# Mutating a nanobody against a Dabb family protein

The target is a Dabb family protein from Bacteroidota.

Target sequence: MSIDLSKDGSSFVHHVFFYLKNPDNASAAEQLIDGLKKLTQVPTIQYYHIGLPAPTDRDVILGDYSISWLCLFKNLEEEEIYQSHPIHLKFIEECAHLWEKVEVFDSI

Starting nanobody: QLQLVESGGGLVQAGGSLRLSCTASGSVAHMGWFRQGPGKEREFVAVINLSLGRIYYVDSVKGRFTISRDNAKNTLYLQMNSLKSEDTAVYYCAAKRGRHDMQLYWGKGTRVTVSS

Computed backbone of the complex, before any changes:
């Protein structure tokens, strides 16, 4: 799959940082990662990355999140479809109890 | 906080119909239904994305269940036709306030029992 960053085929980047209630609990992290693996099945997702904080240490690096969820969509409408998709709703139902907060960065 | 109040559940014979209602106490972006049958995990049934007008149904109810809405009453309906015993469940209304909210709000549920 290729990414088209032209204005007419603009990519929509949806990047979520999860802060777990229990960040030292390996089971909580595994549950969230398993939920995100199911979430990858939403058909409007063009690319995804599930990540952990990288082992980098500079003043500007924000590394206190637990899990990073990056998605690429064709446009805003396809991200809106993702937000109401049954798979996404099921993800919230099963996993929202795991996190204290999320931070979301959307860009085009 | 957003409250969701369901109604319309009951006992019905197989092949019959029921209409469930869910009234939201405030503005919602997505609104829909889940159900939990005896001894089963709660499962998705149907949802409407109110800004896009998109409706999704789980495959097992397509053609039998229909979502509709009364915007003036802030109420979502689930028309359930051709009911089967496997539709027996507690039906929960679920909603998101904002399109990007990472929290679902839930009603207390309404019981539907389909007898043969």
């Amino acid at each position: 799959m290729s990414i088209d960053l032209s204005k007419d085929g603009s990519s929509f980047v949806h990047h979520v940082f999860f802060y777990l209630k229990n960040p030292d609990n390996a089971s909580a992290a595994e549950q969230l990662i398993d939920g995100l693996k199911k979430l990858t099945q939403v058909p409007t997702i063009q690319y995804y990355h599930i990540g952990l904080p990288a082992p980098t240490d500079r003043d500007v690096i924000l590394g206190d999140y637990s899990i990073s969820w990056l998605c690429l969509f064709k446009n805003l409408e396809e991200e809106e479809i993702y937000q109401s998709h049954p798979i996404h709703l099921k993800f919230i139902e099963e996993c929202a109890h795991l996190w204290e907060k999320v931070e979301v960065f959307d860009s085009i | 906080q957003l409250q969701l109040v369901e109604s319309g559940g009951g006992l019905v014979q197989a092949g019959g119909s029921l209409r469930l209602s869910c009234t939201a106490s405030g503005s919602v972006a997505h609104m829909g239904w889940f159900r939990q049958g005896p001894g089963k995990e709660r499962e998705f049934v149907a949802v409407i994305n109110l800004s896009l007008g998109r409706i999704y149904y789980v495959d097992s109810v397509k053609g039998r269940f229909t979502i509709s809405r009364d915007n003036a009453k802030n109420t979502l309906y689930l028309q359930m036709n051709s009911l089967k015993s496997e539709d027996t469940a507690v039906y929960y209304c679920a909603a998101k306030r904002g399109r990007h909210d990472m929290q679902l709000y839930w009603g207390k549920g309404t019981r539907v029992t389909v007898s043969s």

All structures and binding effects here are computed predictions, not experimental findings.

## 1. Arg54Tyr, Arg99His and His100Leu

Do these nanobody mutations enhance affinity, harm it or leave it alone? They are predicted to harm it relative to the starting design, our first reference.

Tyr54 gains a hydrogen bond to target Glu77, but His99 loses the salt bridge to target Glu80, and Leu100 the hydrogen bond to target Glu79. The losses may outweigh the gain, though no mutation can be singled out.

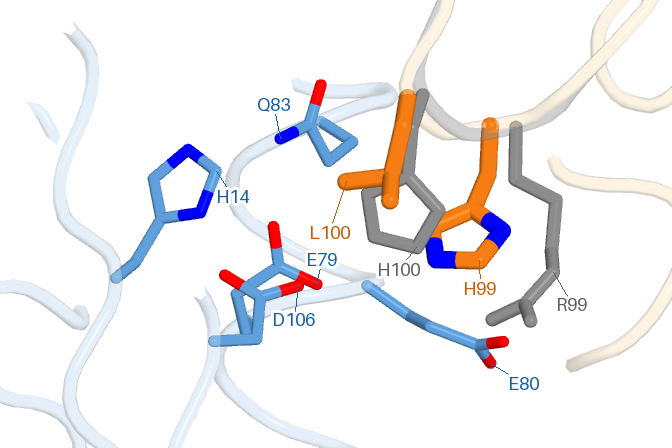
Arg99His and His100Leu near target Glu79, Glu80 and Gln83, with old side chains gray, new ones orange and target residues blue. Dashes in these pictures mark polar contacts in a single prediction; the text follows the consensus of the predictions, so the two can differ.

## 2. Arg99Asp

Will the Arg99Asp variant bind worse? Yes, according to the prediction.

Aspartate gives up the salt bridge to target Glu80 and only grazes target Gln83. Binder Asn49 also loses its hydrogen bond to target Ser84. A negative charge probably suits this acidic patch poorly.

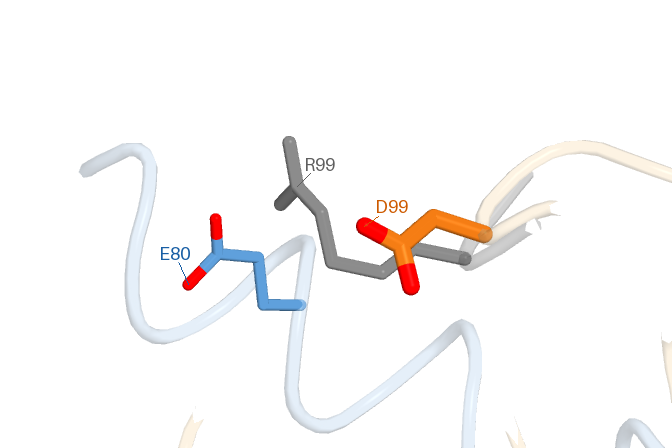
Arg99Asp beside target Glu80.

## 3. Lys96Leu

Tighter, looser or the same with Lys96Leu? Predicted binding is much looser.

Lys96 hydrogen-bonds to the backbone and side chain of target Gln83 while lying against target Leu89 and Ile92. Leucine cannot make those bonds, but the variant has no reliable modelled placement, leaving the cause uncertain.

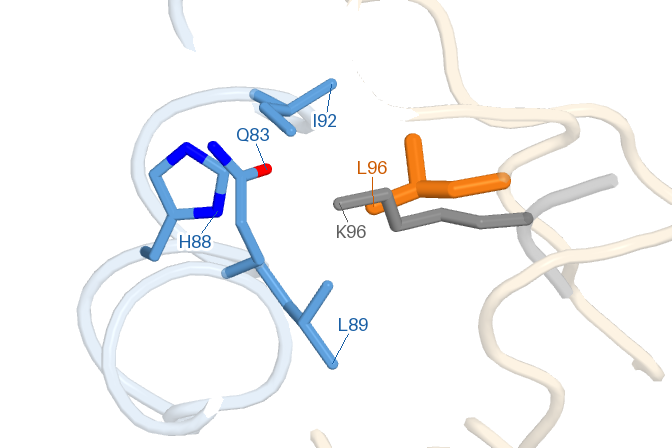
Lys96Leu among target Gln83, His88, Leu89 and Ile92.

## 4. Leu104Tyr

Is Leu104Tyr enhancing, neutral or detrimental? Strongly detrimental to computed affinity.

Leu104 nestles against target Leu89, Ile92 and Glu93. A larger aromatic ring may not fit there, although the variant's complex is too uncertain to confirm that.

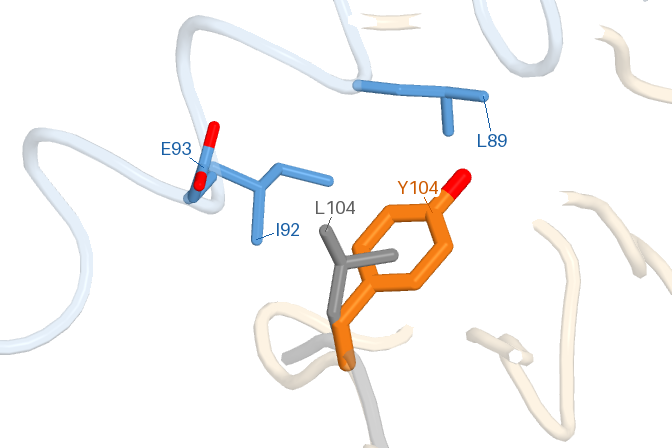
Leu104Tyr overlaid on the reference pose, beside target Leu89, Ile92 and Glu93.

## 5. His30Ala, Leu50Val and Met102Leu

Is this triple variant going to bind worse? No, it is predicted to bind better, and it becomes the reference.

Leu102 keeps methionine's contacts with target Trp99 and Val102, trading target Phe18 for Ile92. Ala30 largely withdraws from target Gln83 and Ser84, while binder position 50 makes no lasting contact before or after. Binder Val47 also picks up target Pro86. Leucine may fit its hydrophobic patch better, but the gain belongs to the set.

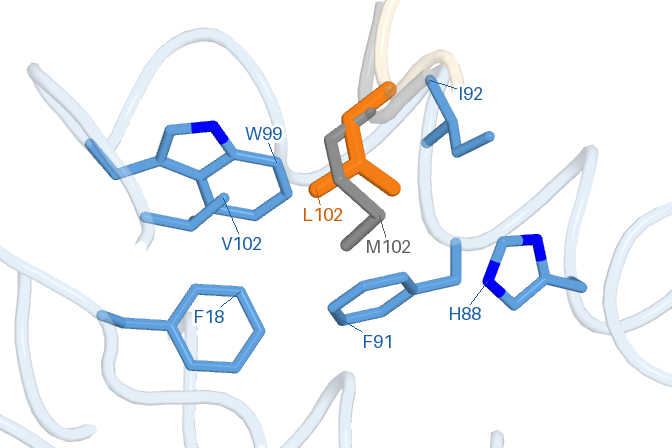
Met102Leu among target Phe18, Ile92, Trp99 and Val102.

## 6. Leu52Arg, Lys96His and His100Met

What is the verdict on these three: tighter, looser or unchanged? Far looser, in the model.

Arg52 forms a salt bridge with target Glu80 but leaves target Ile81. His96 preserves the hydrogen bonds to target Gln83, whereas Met100 loses touch with that residue. Binder Arg99 gains a salt bridge to target Asp106. These mixed changes do not explain so large a drop.

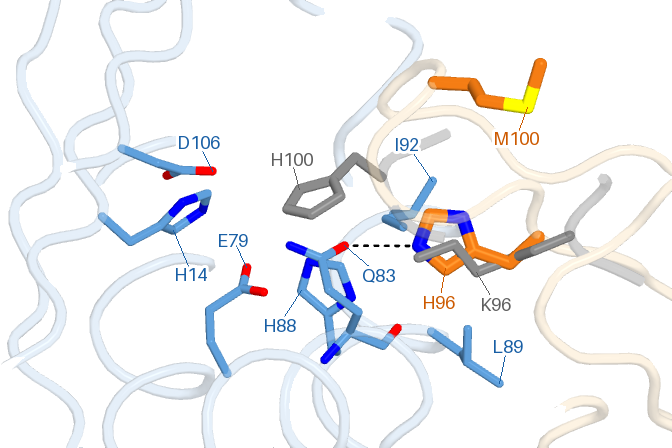
Lys96His and His100Met near target Gln83, His88, Leu89 and Ile92.

## 7. Arg99Asn, Leu102Thr and Gln103Tyr

Does this combination help affinity, hurt it or do neither? It is predicted to hurt badly.

In the reference, Arg99 bonds to the backbone of target Leu76 and pairs with target Glu79, Leu102 covers hydrophobic surface, and Gln103 skims target Ile92. The variant cannot be placed reliably. Losing both charge and hydrophobic bulk is a plausible cause.

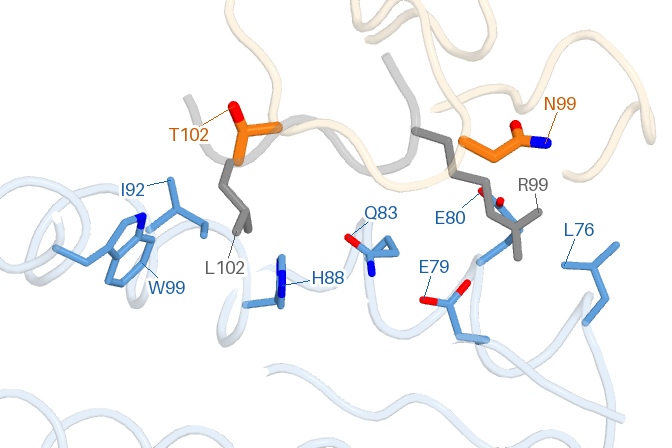
Arg99Asn and Leu102Thr with target Leu76, Glu79, Ile92 and Trp99.

## 8. Ser51Arg

Does Ser51Arg weaken binding? No, predicted binding improves, and this variant is the new reference.

Serine's hydrogen bond to target Glu80 becomes a salt bridge. With no other contacts changing, the added charge attraction is the likely benefit.

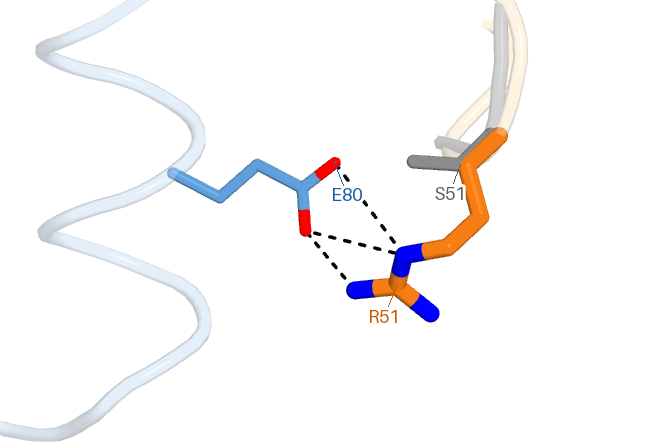
Ser51Arg beside target Glu80.

## 9. Lys96Thr

Is binding tighter, looser or the same with Lys96Thr? About the same by prediction, so the reference keeps lysine.

Threonine drops the hydrogen bonds to target Gln83 and only brushes target Leu89, while binder His100 gains a possibly compensating bond to target Asp106. Lysine's bonds thus appear dispensable, and their loss alone is unlikely to explain Lys96Leu.

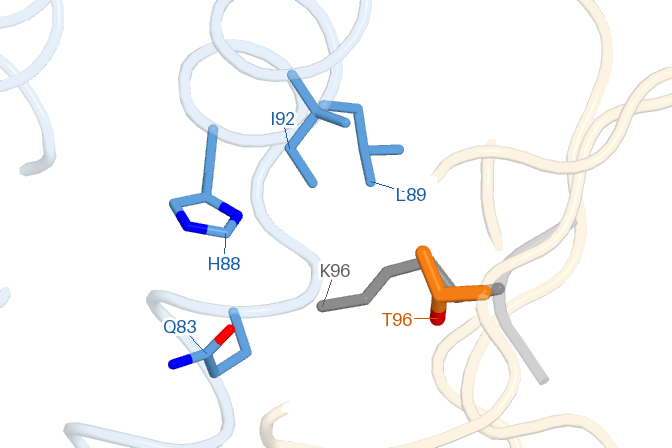
Lys96Thr among target Gln83, His88, Leu89 and Ile92.

## 10. Leu102Ile

How should we classify Leu102Ile: enhancing, neutral or detrimental? Detrimental to modelled affinity.

Isoleucine still meets target Trp99 and Val102 but misses target Ile92. The two side chains are the same size, so the position of the branch seems to matter.

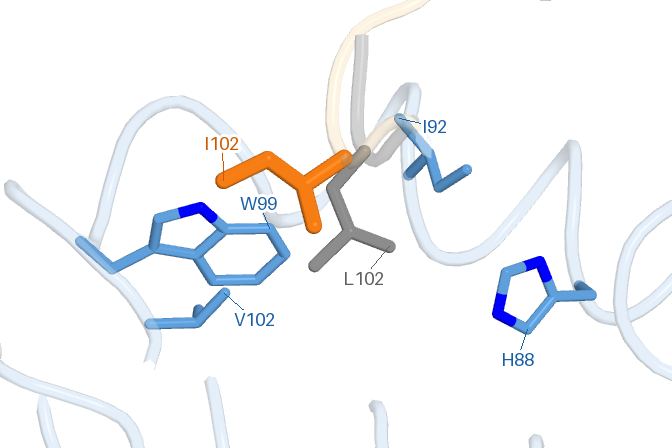
Leu102Ile near target Ile92, Trp99 and Val102.

## 11. Asn49Tyr

Will Asn49Tyr bind worse than the reference? Yes, it is expected to bind far worse.

Tyrosine shifts the hydrogen bond with target Ser84 to that residue's backbone. Meanwhile, binder Val47 loses target Pro86, and binder Leu52 loses target Glu77 and Glu80. The bulky ring may push its neighbors off the surface.

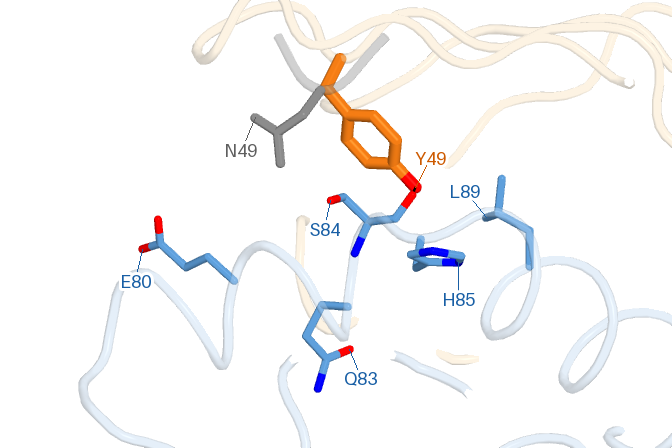
Asn49Tyr near target Glu80, Ser84 and His85.

## 12. Arg51Thr

Does Arg51Thr tighten binding, loosen it or change nothing? It loosens predicted binding.

Short, neutral threonine scarcely reaches target Glu80, and the salt bridge disappears. Arginine has now outperformed both serine and threonine, supporting a long, positive side chain here.

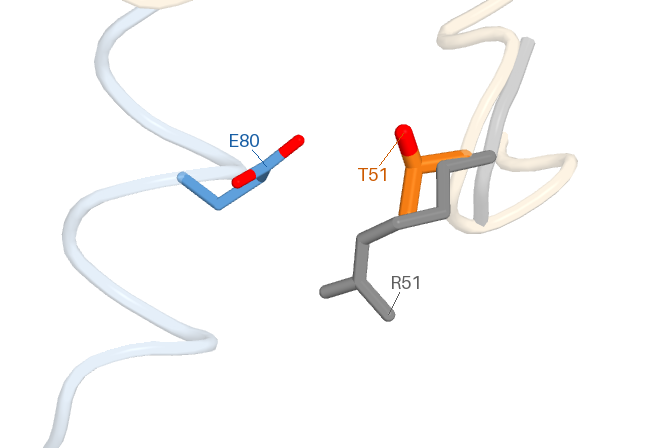
Arg51Thr beside target Glu80.

## 13. Leu52Arg, Arg54Phe and Leu102Arg

Are these mutations together helpful, neutral or harmful? Very harmful to computed affinity.

In the reference, Leu52 rests on target Glu77 and Glu80, and Arg54 on target Ile81. No dependable arrangement emerges for the variant. Putting a charge into Leu102's hydrophobic surroundings could be costly, but that mutation is not tested alone.

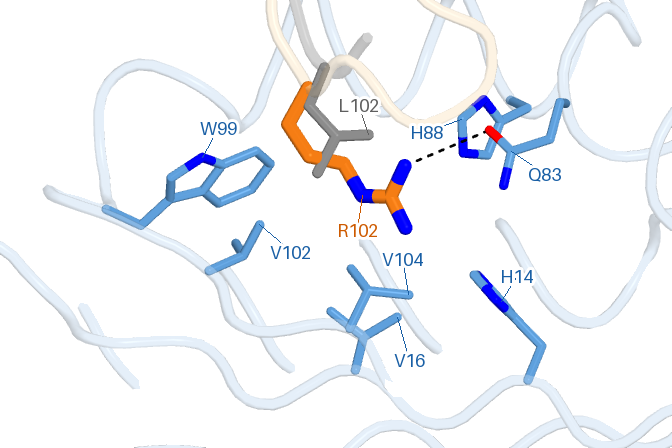
Leu102Arg near target His88, Trp99 and Val102.

## 14. Asn49Glu, Leu52Asn and His100Asn

Should we expect worse binding from this trio? Yes, the prediction is worse.

Glu49 still hydrogen-bonds to target Ser84, and Asn100 bonds to target Gln83 instead of Glu79. Asn52 gives up most of leucine's packing, while binder Val47 and Lys96 lose target Pro86 and Ile92, respectively. Reduced packing may account for the decline.

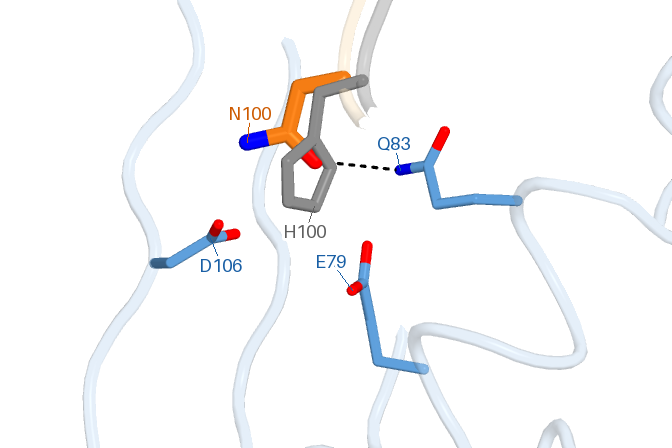
His100Asn with target Glu79, Gln83 and Asp106.

## 15. His100Gly

And His100Gly: tighter, looser or the same? Tighter in the model, so it joins the reference.

Glycine loses the hydrogen bond to target Glu79 and most contact with target Gln83. Binder Arg99 also loses its salt bridge to target Glu80. The contacts do not explain the gain; perhaps glycine lets the loop adopt a less strained shape.

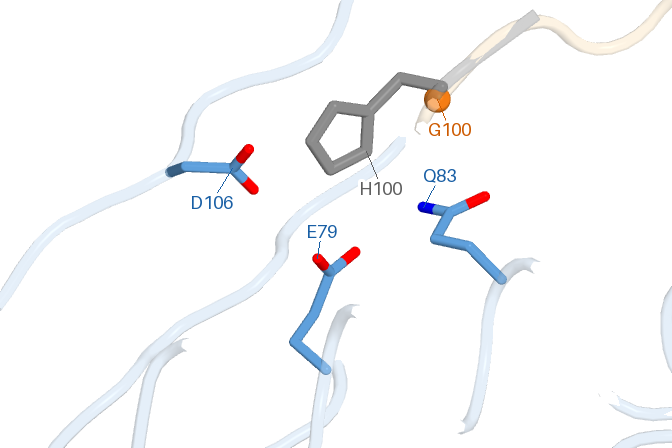
His100Gly with target Glu79, Gln83 and Asp106.

## 16. Val47Leu

Does Val47Leu raise affinity, lower it or leave it unchanged? It lowers predicted affinity sharply.

Leucine keeps target Pro86 and Leu89 and adds target His85, and binder Leu52 regains target Ile81. However, binder Glu41 now sits close to the like-charged target Glu94. The extra bulk may shift the nanobody unfavorably, despite the added contacts.

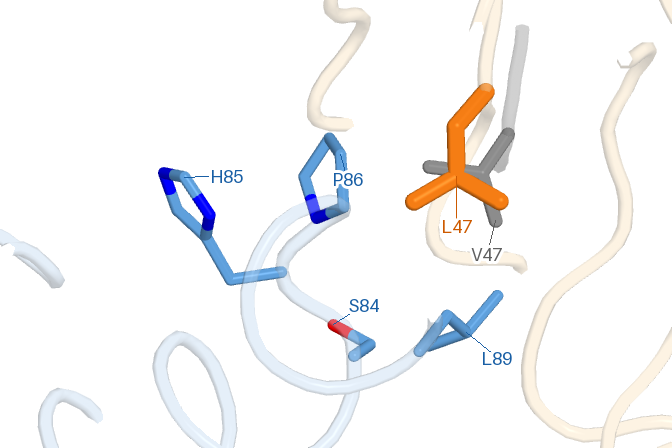
Val47Leu near target His85, Pro86 and Leu89.

## 17. Lys96Val, Arg99Gln and Leu104Phe

Is this variant going to bind worse? Yes, predicted binding is much worse.

The mutations remove Lys96's ability to bond with target Gln83 and Arg99's charge beside target Glu79, and put a ring where Leu104 meets target Leu89 and Ile92. The new contacts are uncertain. The result echoes Leu104Tyr, though any of the three could contribute.

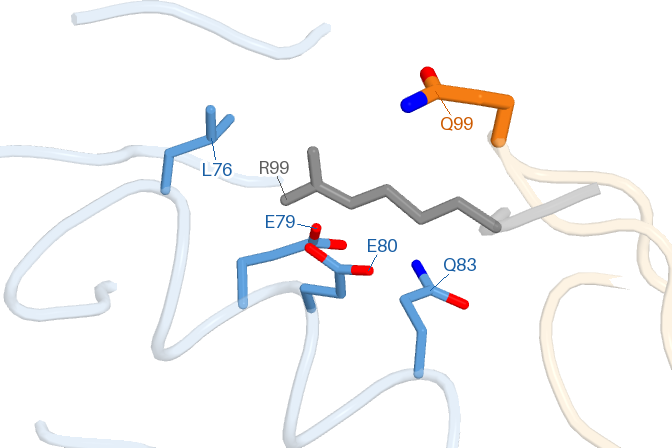
Arg99Gln overlaid on the reference pose, near target Leu76, Glu79, Glu80 and Gln83.

## What this target wants

The best design carries His30Ala, Leu50Val, Ser51Arg, His100Gly and Met102Leu, and is predicted to bind far better than the start, with a confidently modelled interface.

Final nanobody: QLQLVESGGGLVQAGGSLRLSCTASGSVAAMGWFRQGPGKEREFVAVINVRLGRIYYVDSVKGRFTISRDNAKNTLYLQMNSLKSEDTAVYYCAAKRGRGDLQLYWGKGTRVTVSS

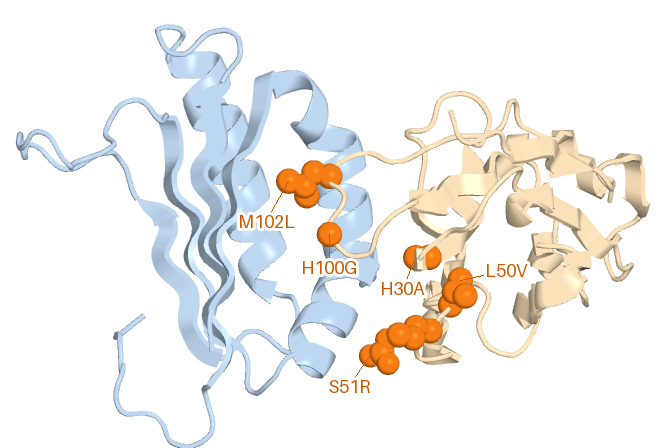
The final complex, with the target pale blue, the binder pale orange and side chains that differ from the start as orange spheres.

The predictions favor positive charge facing the target's acidic helix, with binder Arg51 pairing with target Glu80 and binder Arg99 with target Glu79. Against target Leu89, Ile92, Trp99 and Val102, they favor leucines at binder positions 102 and 104. Elsewhere on the binder, they prefer compact Val47 and Asn49, and glycine over histidine at 100. Position 96 accepts lysine or threonine.

Binder Leu52 and Arg54 add packing but are only mutated in combinations. Binder Arg42 forms a salt bridge with target Glu93, and the nanobody's Phe34, Phe44, Tyr56 and Trp106 supply aromatic contacts, all untested by mutation.

In the binder, the predictions argue most strongly against leucine at 47 or 96 and tyrosine at 49 or 104, and also against aspartate at 99, threonine at 51 and isoleucine at 102. Fit and matching charge appear to matter more than simply adding contacts.